# A helical minibinder against the ribosomal protein uS8c

The binder covers a surface of strands and loops on the small ribosomal subunit protein uS8c of *Tetradesmus obliquus*. The strands expose isoleucines and a tryptophan, while a neighbouring loop mixes charged and nonpolar side chains with accessible backbone. All structures and outcomes described here are computed, and none has been measured.

Target sequence: MVNDTISDMLTRIRNASMVKKSTVLIPFTKMNQKIAQILEKEGFIQSFFLEEDSKMLVLKFKYRSKKTSNAKTKESCITNLKRISKPGLRIYTNSQDIPRVLGGAGILILSTSVGILTDREARALGVGGEILCSIW

Starting binder, 63 residues: DSELIKALKELAKFLNVIEIITLLAEFFSIAGKYMSPKERKEMLRAFEEMIDEAAERELEAQQ

Predicted starting complex, target first:
């Protein structure tokens, strides 16, 4: 089906948030579910659940108000989503070399020997791994 | 900043966030074992500045 299910997830999220949808449907994989858990925990989405009959993750977006001179509008809590490690070019790092993004306002999601972690969690546990994607 | 850091920062002006993170991973893979803890910290901080500057450029370009 798709060669990179993480990239597909990120594209679906980006497209849905650009048009201010309330939810997005993501095909289920264990990896995508773990990424959704991190997005919820870090405050980038409001919630998610797995629709068992369709095998789809349903992510509920979080929007924040922004003030303009004319009116209040909504903007997505997710500004950017980037796939870092790709099939054909995997990117790995040691725990001591994991960078902070935007002073901590952004996150990196890593695949480590102990699971899927944020950069903060990976540094705290002293584990490195493959850098899957970045969110800010 | 060392001469190496200055050179990397000049290069980073032409790189996006993904490319800078890739460069960071390759740099530490090759050179990390030859660096003191202080040198490693300084280099990581330099890469973080490069990443943040690239992220700011991407945000400005989305206007």
């Amino acid at each position: 089906m798709v060669n990179d299910t993480i990239s597909d997830m990120l594209t679906r999220i980006r497209n849905a948030s650009m048009v201010k949808k309330s939810t997005v449907l993501i095909p289920f994989t264990k990896m995508n579910q773990k990424i959704a858990q991190i997005l919820e925990k870090e405050g980038f989405i409001q919630s998610f659940f797995l629709e068992e009959d369709s095998k789809m993750l349903v992510l509920k977006f979080k929007y924040r108000s922004k003030k303009t001179s004319n009116a209040k509008t909504k903007e997505s809590c997710i500004t950017n989503l980037k796939r870092i490690s790709k099939p054909g070019l995997r990117i790995y790092t040691n725990s001591q070399d994991i960078p902070r993004v935007l002073g901590g306002a952004g996150i990196l999601i890593l695949s480590t020997s102990v699971g899927i972690l944020t950069d903060r969690e990976a540094r705290a546990l002293g584990v490195g791994g493959e850098i899957l994607c970045s969110i800010w | 900043d060392s001469e190496l850091i200055k050179a990397l920062k000049e290069l980073a002006k032409f790189l996006n966030v993904i490319e800078i993170i890739t460069l960071l991973a390759e740099f530490f893979s090759i050179a990390g074992k030859y660096m003191s803890p202080k040198e490693r910290k300084e280099m990581l901080r330099a890469f973080e500045e490069m990443i943040d500057e690239a992220a700011e450029r991407e945000l400005e370009a989305q206007q």

Initially, the binder's second helix places V17 against target W136, I18 and I21 against target I84, and T22 against target I91, while L24 and F28 meet target D97. The third helix follows the target loop from Q96 to L102 and continues to target T79, N80 and W136. Each candidate is made from the best design so far and compared with it.

## T22I, L24Y and L44N

The form carrying T22I, L24Y and L44N is predicted to grip the target far less tightly. Beforehand, binder T22 rests on target I91, and both leucines on target D97 and P99. The candidate cannot be placed reliably, so its contacts offer no explanation.

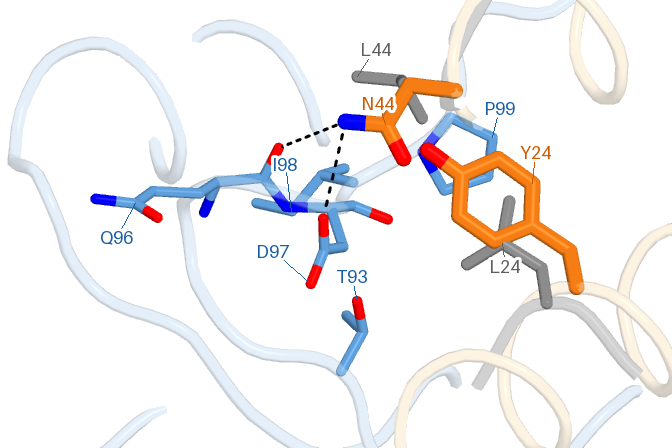
Binder L24Y and L44N near target D97 and P99, with old side chains gray, new ones orange and target residues blue. Here and below, any dashes link polar atoms that lie close in one sampled model; the text counts only contacts that most of the models share.

## L24Y and L44N

With only L24Y and L44N, modelled binding appears diminished. Binder Y24 keeps leucine's contacts and adds a hydrogen bond to the target D97 backbone, but N44 only grazes the loop, and binder E58 loses its hydrogen bond to target N80. These losses may outweigh the gain. The previous candidate fares worse still, suggesting that T22I is costly in this setting.

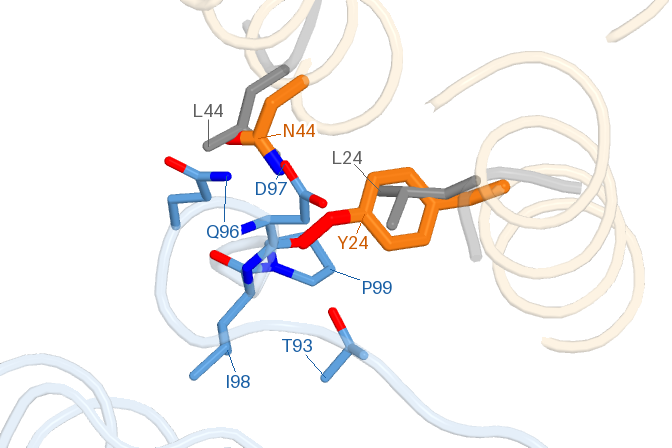
Binder L24Y and L44N beside target D97, I98 and P99.

## R40T

Following R40T, the binder is expected to bind far less tightly. Binder R40 donates a hydrogen bond to target Q96, and threonine is probably too short to replace it, although no dependable complex emerges to confirm this.

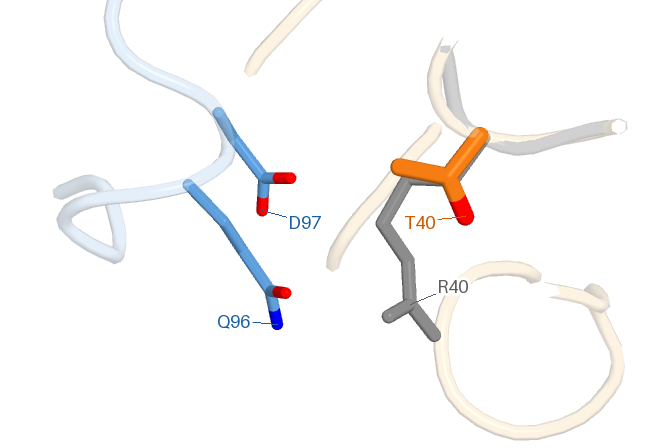
Binder R40T, superimposed on the earlier pose, near target Q96 and D97.

## L44E

Calculations indicate that L44E strongly disfavors complex formation, leaving the binder's position uncertain. Binder L44 lies against target D97 and P99, so glutamate plausibly trades nonpolar contact for repulsion from the aspartate.

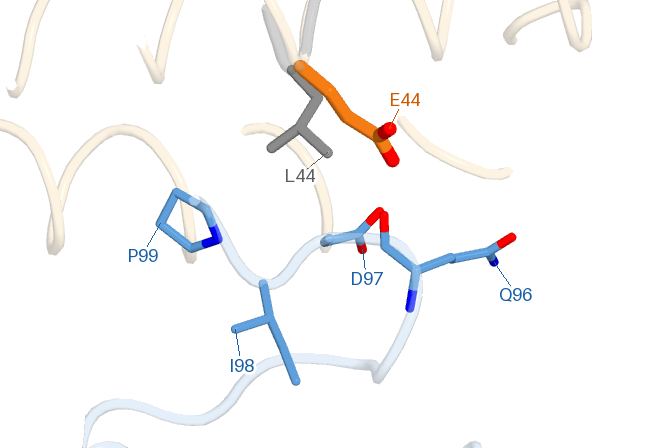
Binder L44E, overlaid on the earlier pose, beside target D97 and P99.

## F28M, R40E and L59T

The F28M, R40E and L59T form has a much looser predicted grip and no reliable placement. The original residues contact target D97, Q96, and T79 with W136, respectively. Reversing the charge at binder position 40, near target D97, is a possible cause, but it is not tested alone.

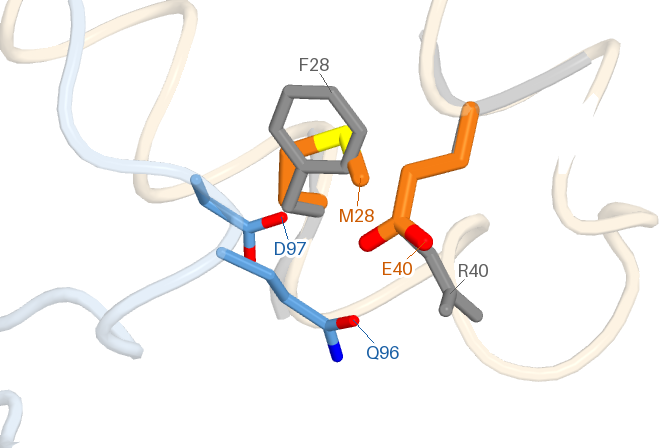
Binder R40E and F28M, laid onto the earlier pose, near target Q96 and D97.

## L24A and L44N

In the presence of L24A and L44N, computed binding appears greatly diminished, with no trustworthy arrangement of the complex. Both leucines covering target D97 and P99 are gone. Since Y24 with N44 does less harm, binder position 24 seems to need more bulk than alanine offers.

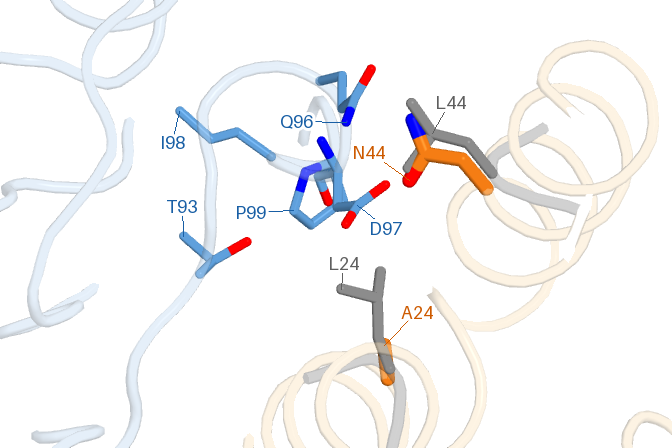
Binder L44N and L24A by target D97, I98 and P99.

## I18T, L44N and Q62E

Following I18T, L44N and Q62E, the binder is predicted to bind more tightly. Binder N44 now hydrogen-bonds to the target D97 backbone, a role suited to a neutral amide. Binder T18 keeps contact with target I84 but leaves target K82, while E62 merely brushes target N80. The new bond may contribute, though no mutation is isolated. All three are carried forward, and this candidate replaces the start as the best design so far.

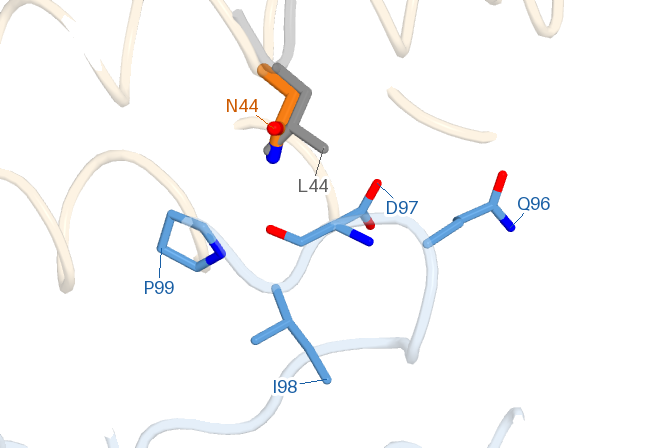
Binder L44N beside the target loop from Q96 to P99.

## I21V, F28Y, R40H and E48V

Calculations indicate that I21V, F28Y, R40H and E48V together strongly disfavor association, and they yield no convincing complex. In the best design so far, binder I21 touches target I84 and F28 touches target D97, while R40 and E48 form salt bridges with target D97 and R100, respectively. Removing those complementary charges may matter, but the effects cannot be separated.

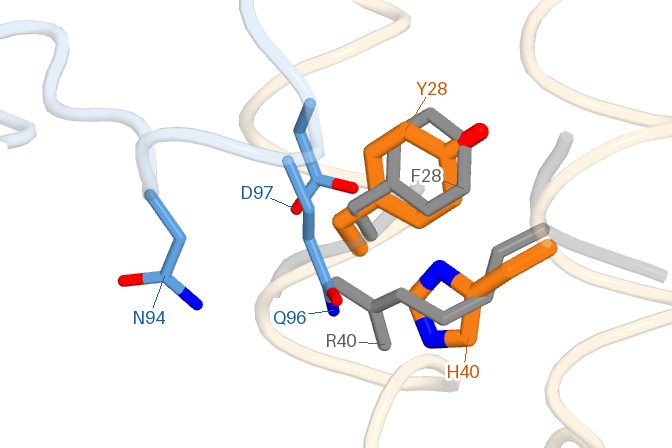
Binder R40H and F28Y near target N94, Q96 and D97.

## E48Y and E62Q

The E48Y and E62Q form is modelled as gripping far less tightly. Binder Y48 still lies against target P99 and R100 but loses glutamate's salt bridge and backbone hydrogen bond to that arginine. Binder N44, I51 and E58 also lose interactions with the target's D97 backbone, P99 and K82, respectively. Binder position 62 remains peripheral, making E48Y the likelier cause.

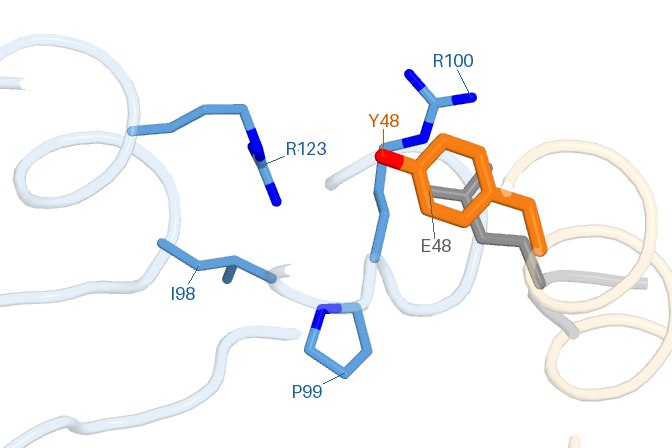
Binder E48Y beside target P99 and R100.

## I21K and L59I

With I21K and L59I present, predicted binding appears sharply reduced, and the binder has no reliable position. Binder I21 previously meets target I84, and L59 meets target T79. Putting lysine's charge against a nonpolar strand residue is probably the more disruptive change.

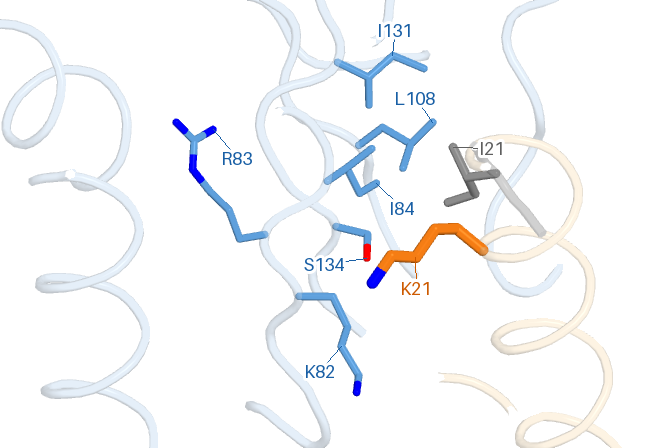
Binder I21K near target K82, R83 and I84.

## L59I and E62Q

Following L59I and E62Q, the binder is expected to bind more tightly. Binder position 59 shifts its contact from target T79 to W136, whose broad ring may suit isoleucine better. The restored binder Q62 only skims target T79 and N80, though a contribution cannot be excluded. Both mutations are kept.

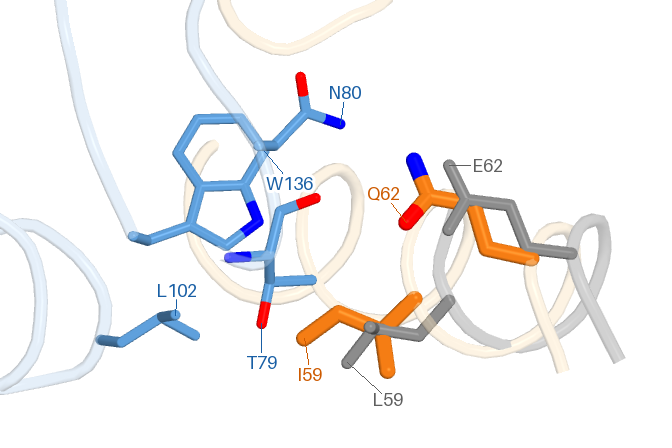
Binder L59I and E62Q near target T79, N80 and W136.

## V17A, A25F, R40H and D52N

By calculation, V17A, A25F, R40H and D52N strongly disfavor the complex, whose geometry becomes uncertain. The mutations alter binder V17 on target W136, R40 paired with target D97, and D52 bonded to the target L102 backbone. Phenylalanine might also crowd target I91 and Y92, which binder A25 lightly touches. Any of these could contribute.

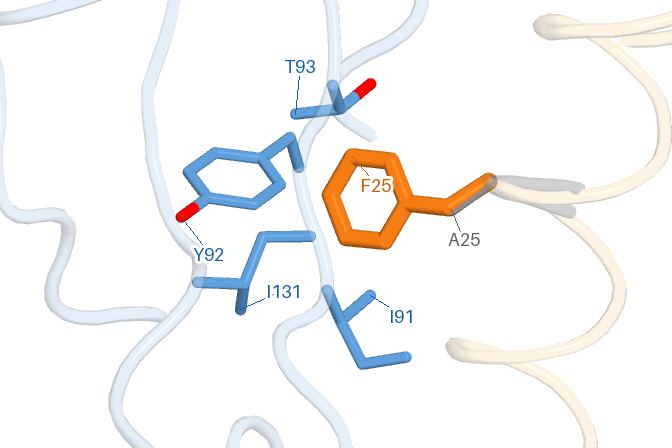
Binder A25F, superimposed on the earlier pose, near target I91 and Y92.

## V17S

The V17S form is predicted to grip the target more tightly and becomes the best design so far. Serine largely gives up valine's contact with target W136, and binder E58 loses its salt bridge with target K82. The gain belongs to this single mutation, but the contacts do not explain it.

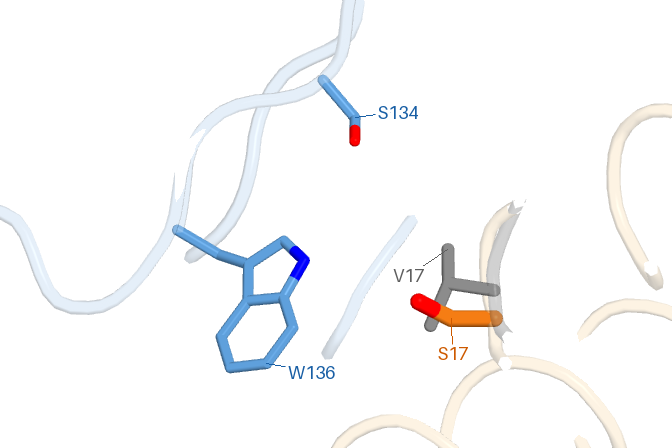
Binder V17S beside target S134 and W136.

## I59F

In the presence of I59F, computed binding appears essentially unaffected. Phenylalanine retains contact with target W136 and also reaches target T79, suggesting room for a larger nonpolar group without a clear benefit. Binder I59 stays.

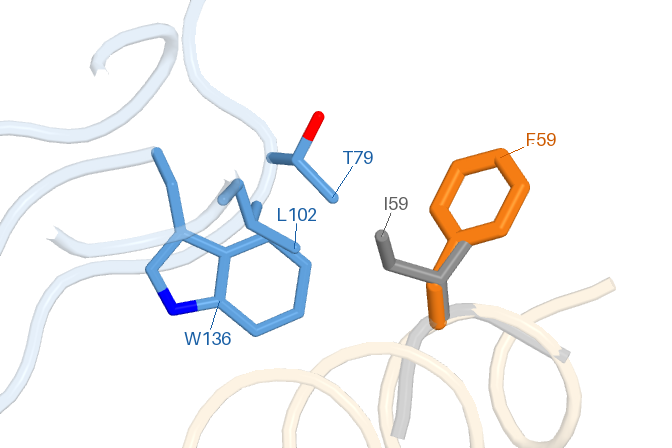
Binder I59F near target T79, L102 and W136.

## T18I, A25I and A55Q

Following T18I, A25I and A55Q, the binder is expected to bind much less tightly and cannot be positioned with confidence. Beforehand, binder T18 meets target I84, A25 grazes target I91 and Y92, and A55 nestles against target L102 and W136. Binder I18 is accommodated in the starting design, so crowding at either alanine site seems more likely.

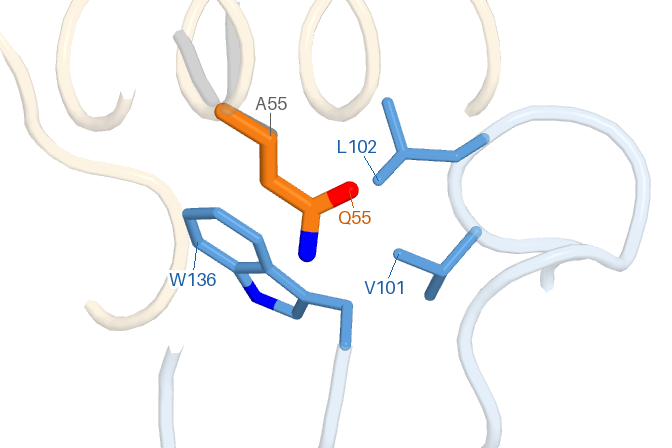
Binder A55Q, overlaid on the earlier pose, near target V101, L102 and W136.

## T22I, L24Y, F28M and E48D

Calculations indicate that T22I, L24Y, F28M and E48D favor complex formation, and all four are kept. Binder I22 still meets target I91, Y24 target D97 and P99, and M28 target D97. The shorter binder D48 retains the backbone hydrogen bond to target R100 but loses the salt bridge, and both it and binder I51 lose contact with target P99. Binder N44 switches its hydrogen bond from the backbone of target D97 to the side chain. The contacts single out no cause. Three of these mutations also occur in poorer candidates, so their setting probably matters.

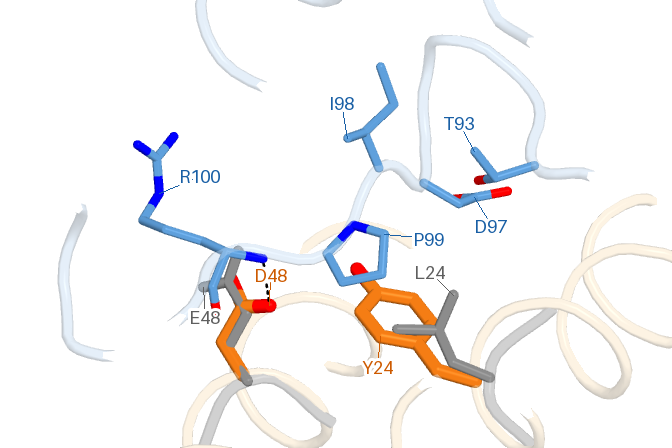
Binder E48D and L24Y beside target D97, P99 and R100.

## What the target asks of a binder

The best design overall carries V17S, I18T, T22I, L24Y, F28M, L44N, E48D and L59I, and is predicted to bind far better than the start, with a confidently modelled interface.

Final sequence: DSELIKALKELAKFLNSTEIIILYAEFMSIAGKYMSPKERKEMNRAFDEMIDEAAEREIEAQQ

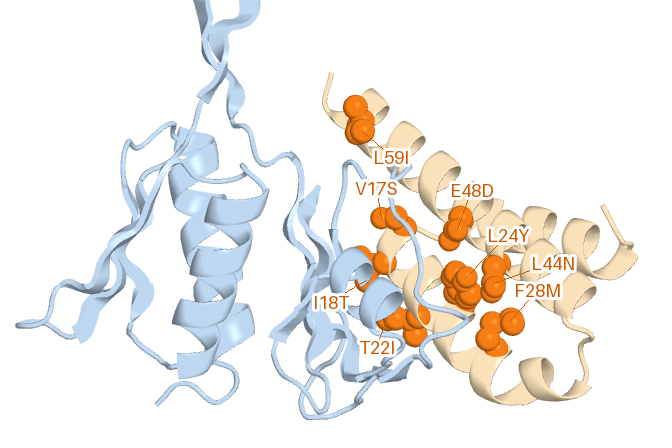
The final complex, with the target pale blue, the binder pale orange and side chains that differ from the start as orange spheres.

Along the target loop, the predictions favor well-placed polar groups on the binder: R40 for target Q96 and D97, N44 where it can hydrogen-bond to target D97, and carboxylates at 48 and 52 for the backbone of target R100 and L102. Sizeable side chains at binder positions 24 and 28 cover target D97, with Y24 also reaching target P99.

Elsewhere they favor mostly nonpolar contact: binder T18 and I21 on target I84, I22 on target I91, I51 on target V101, a small A55 on target L102 and W136, and isoleucine or phenylalanine at 59, which joins binder E58 against target W136. At binder position 17, however, serine is preferred to valine.

The predictions argue most directly against threonine at binder position 40 and glutamate at 44. Less certainly, because the mutations come in groups, they discourage lysine at 21, alanine at 24, loss of the acid at 48, and added bulk at 25 or 55.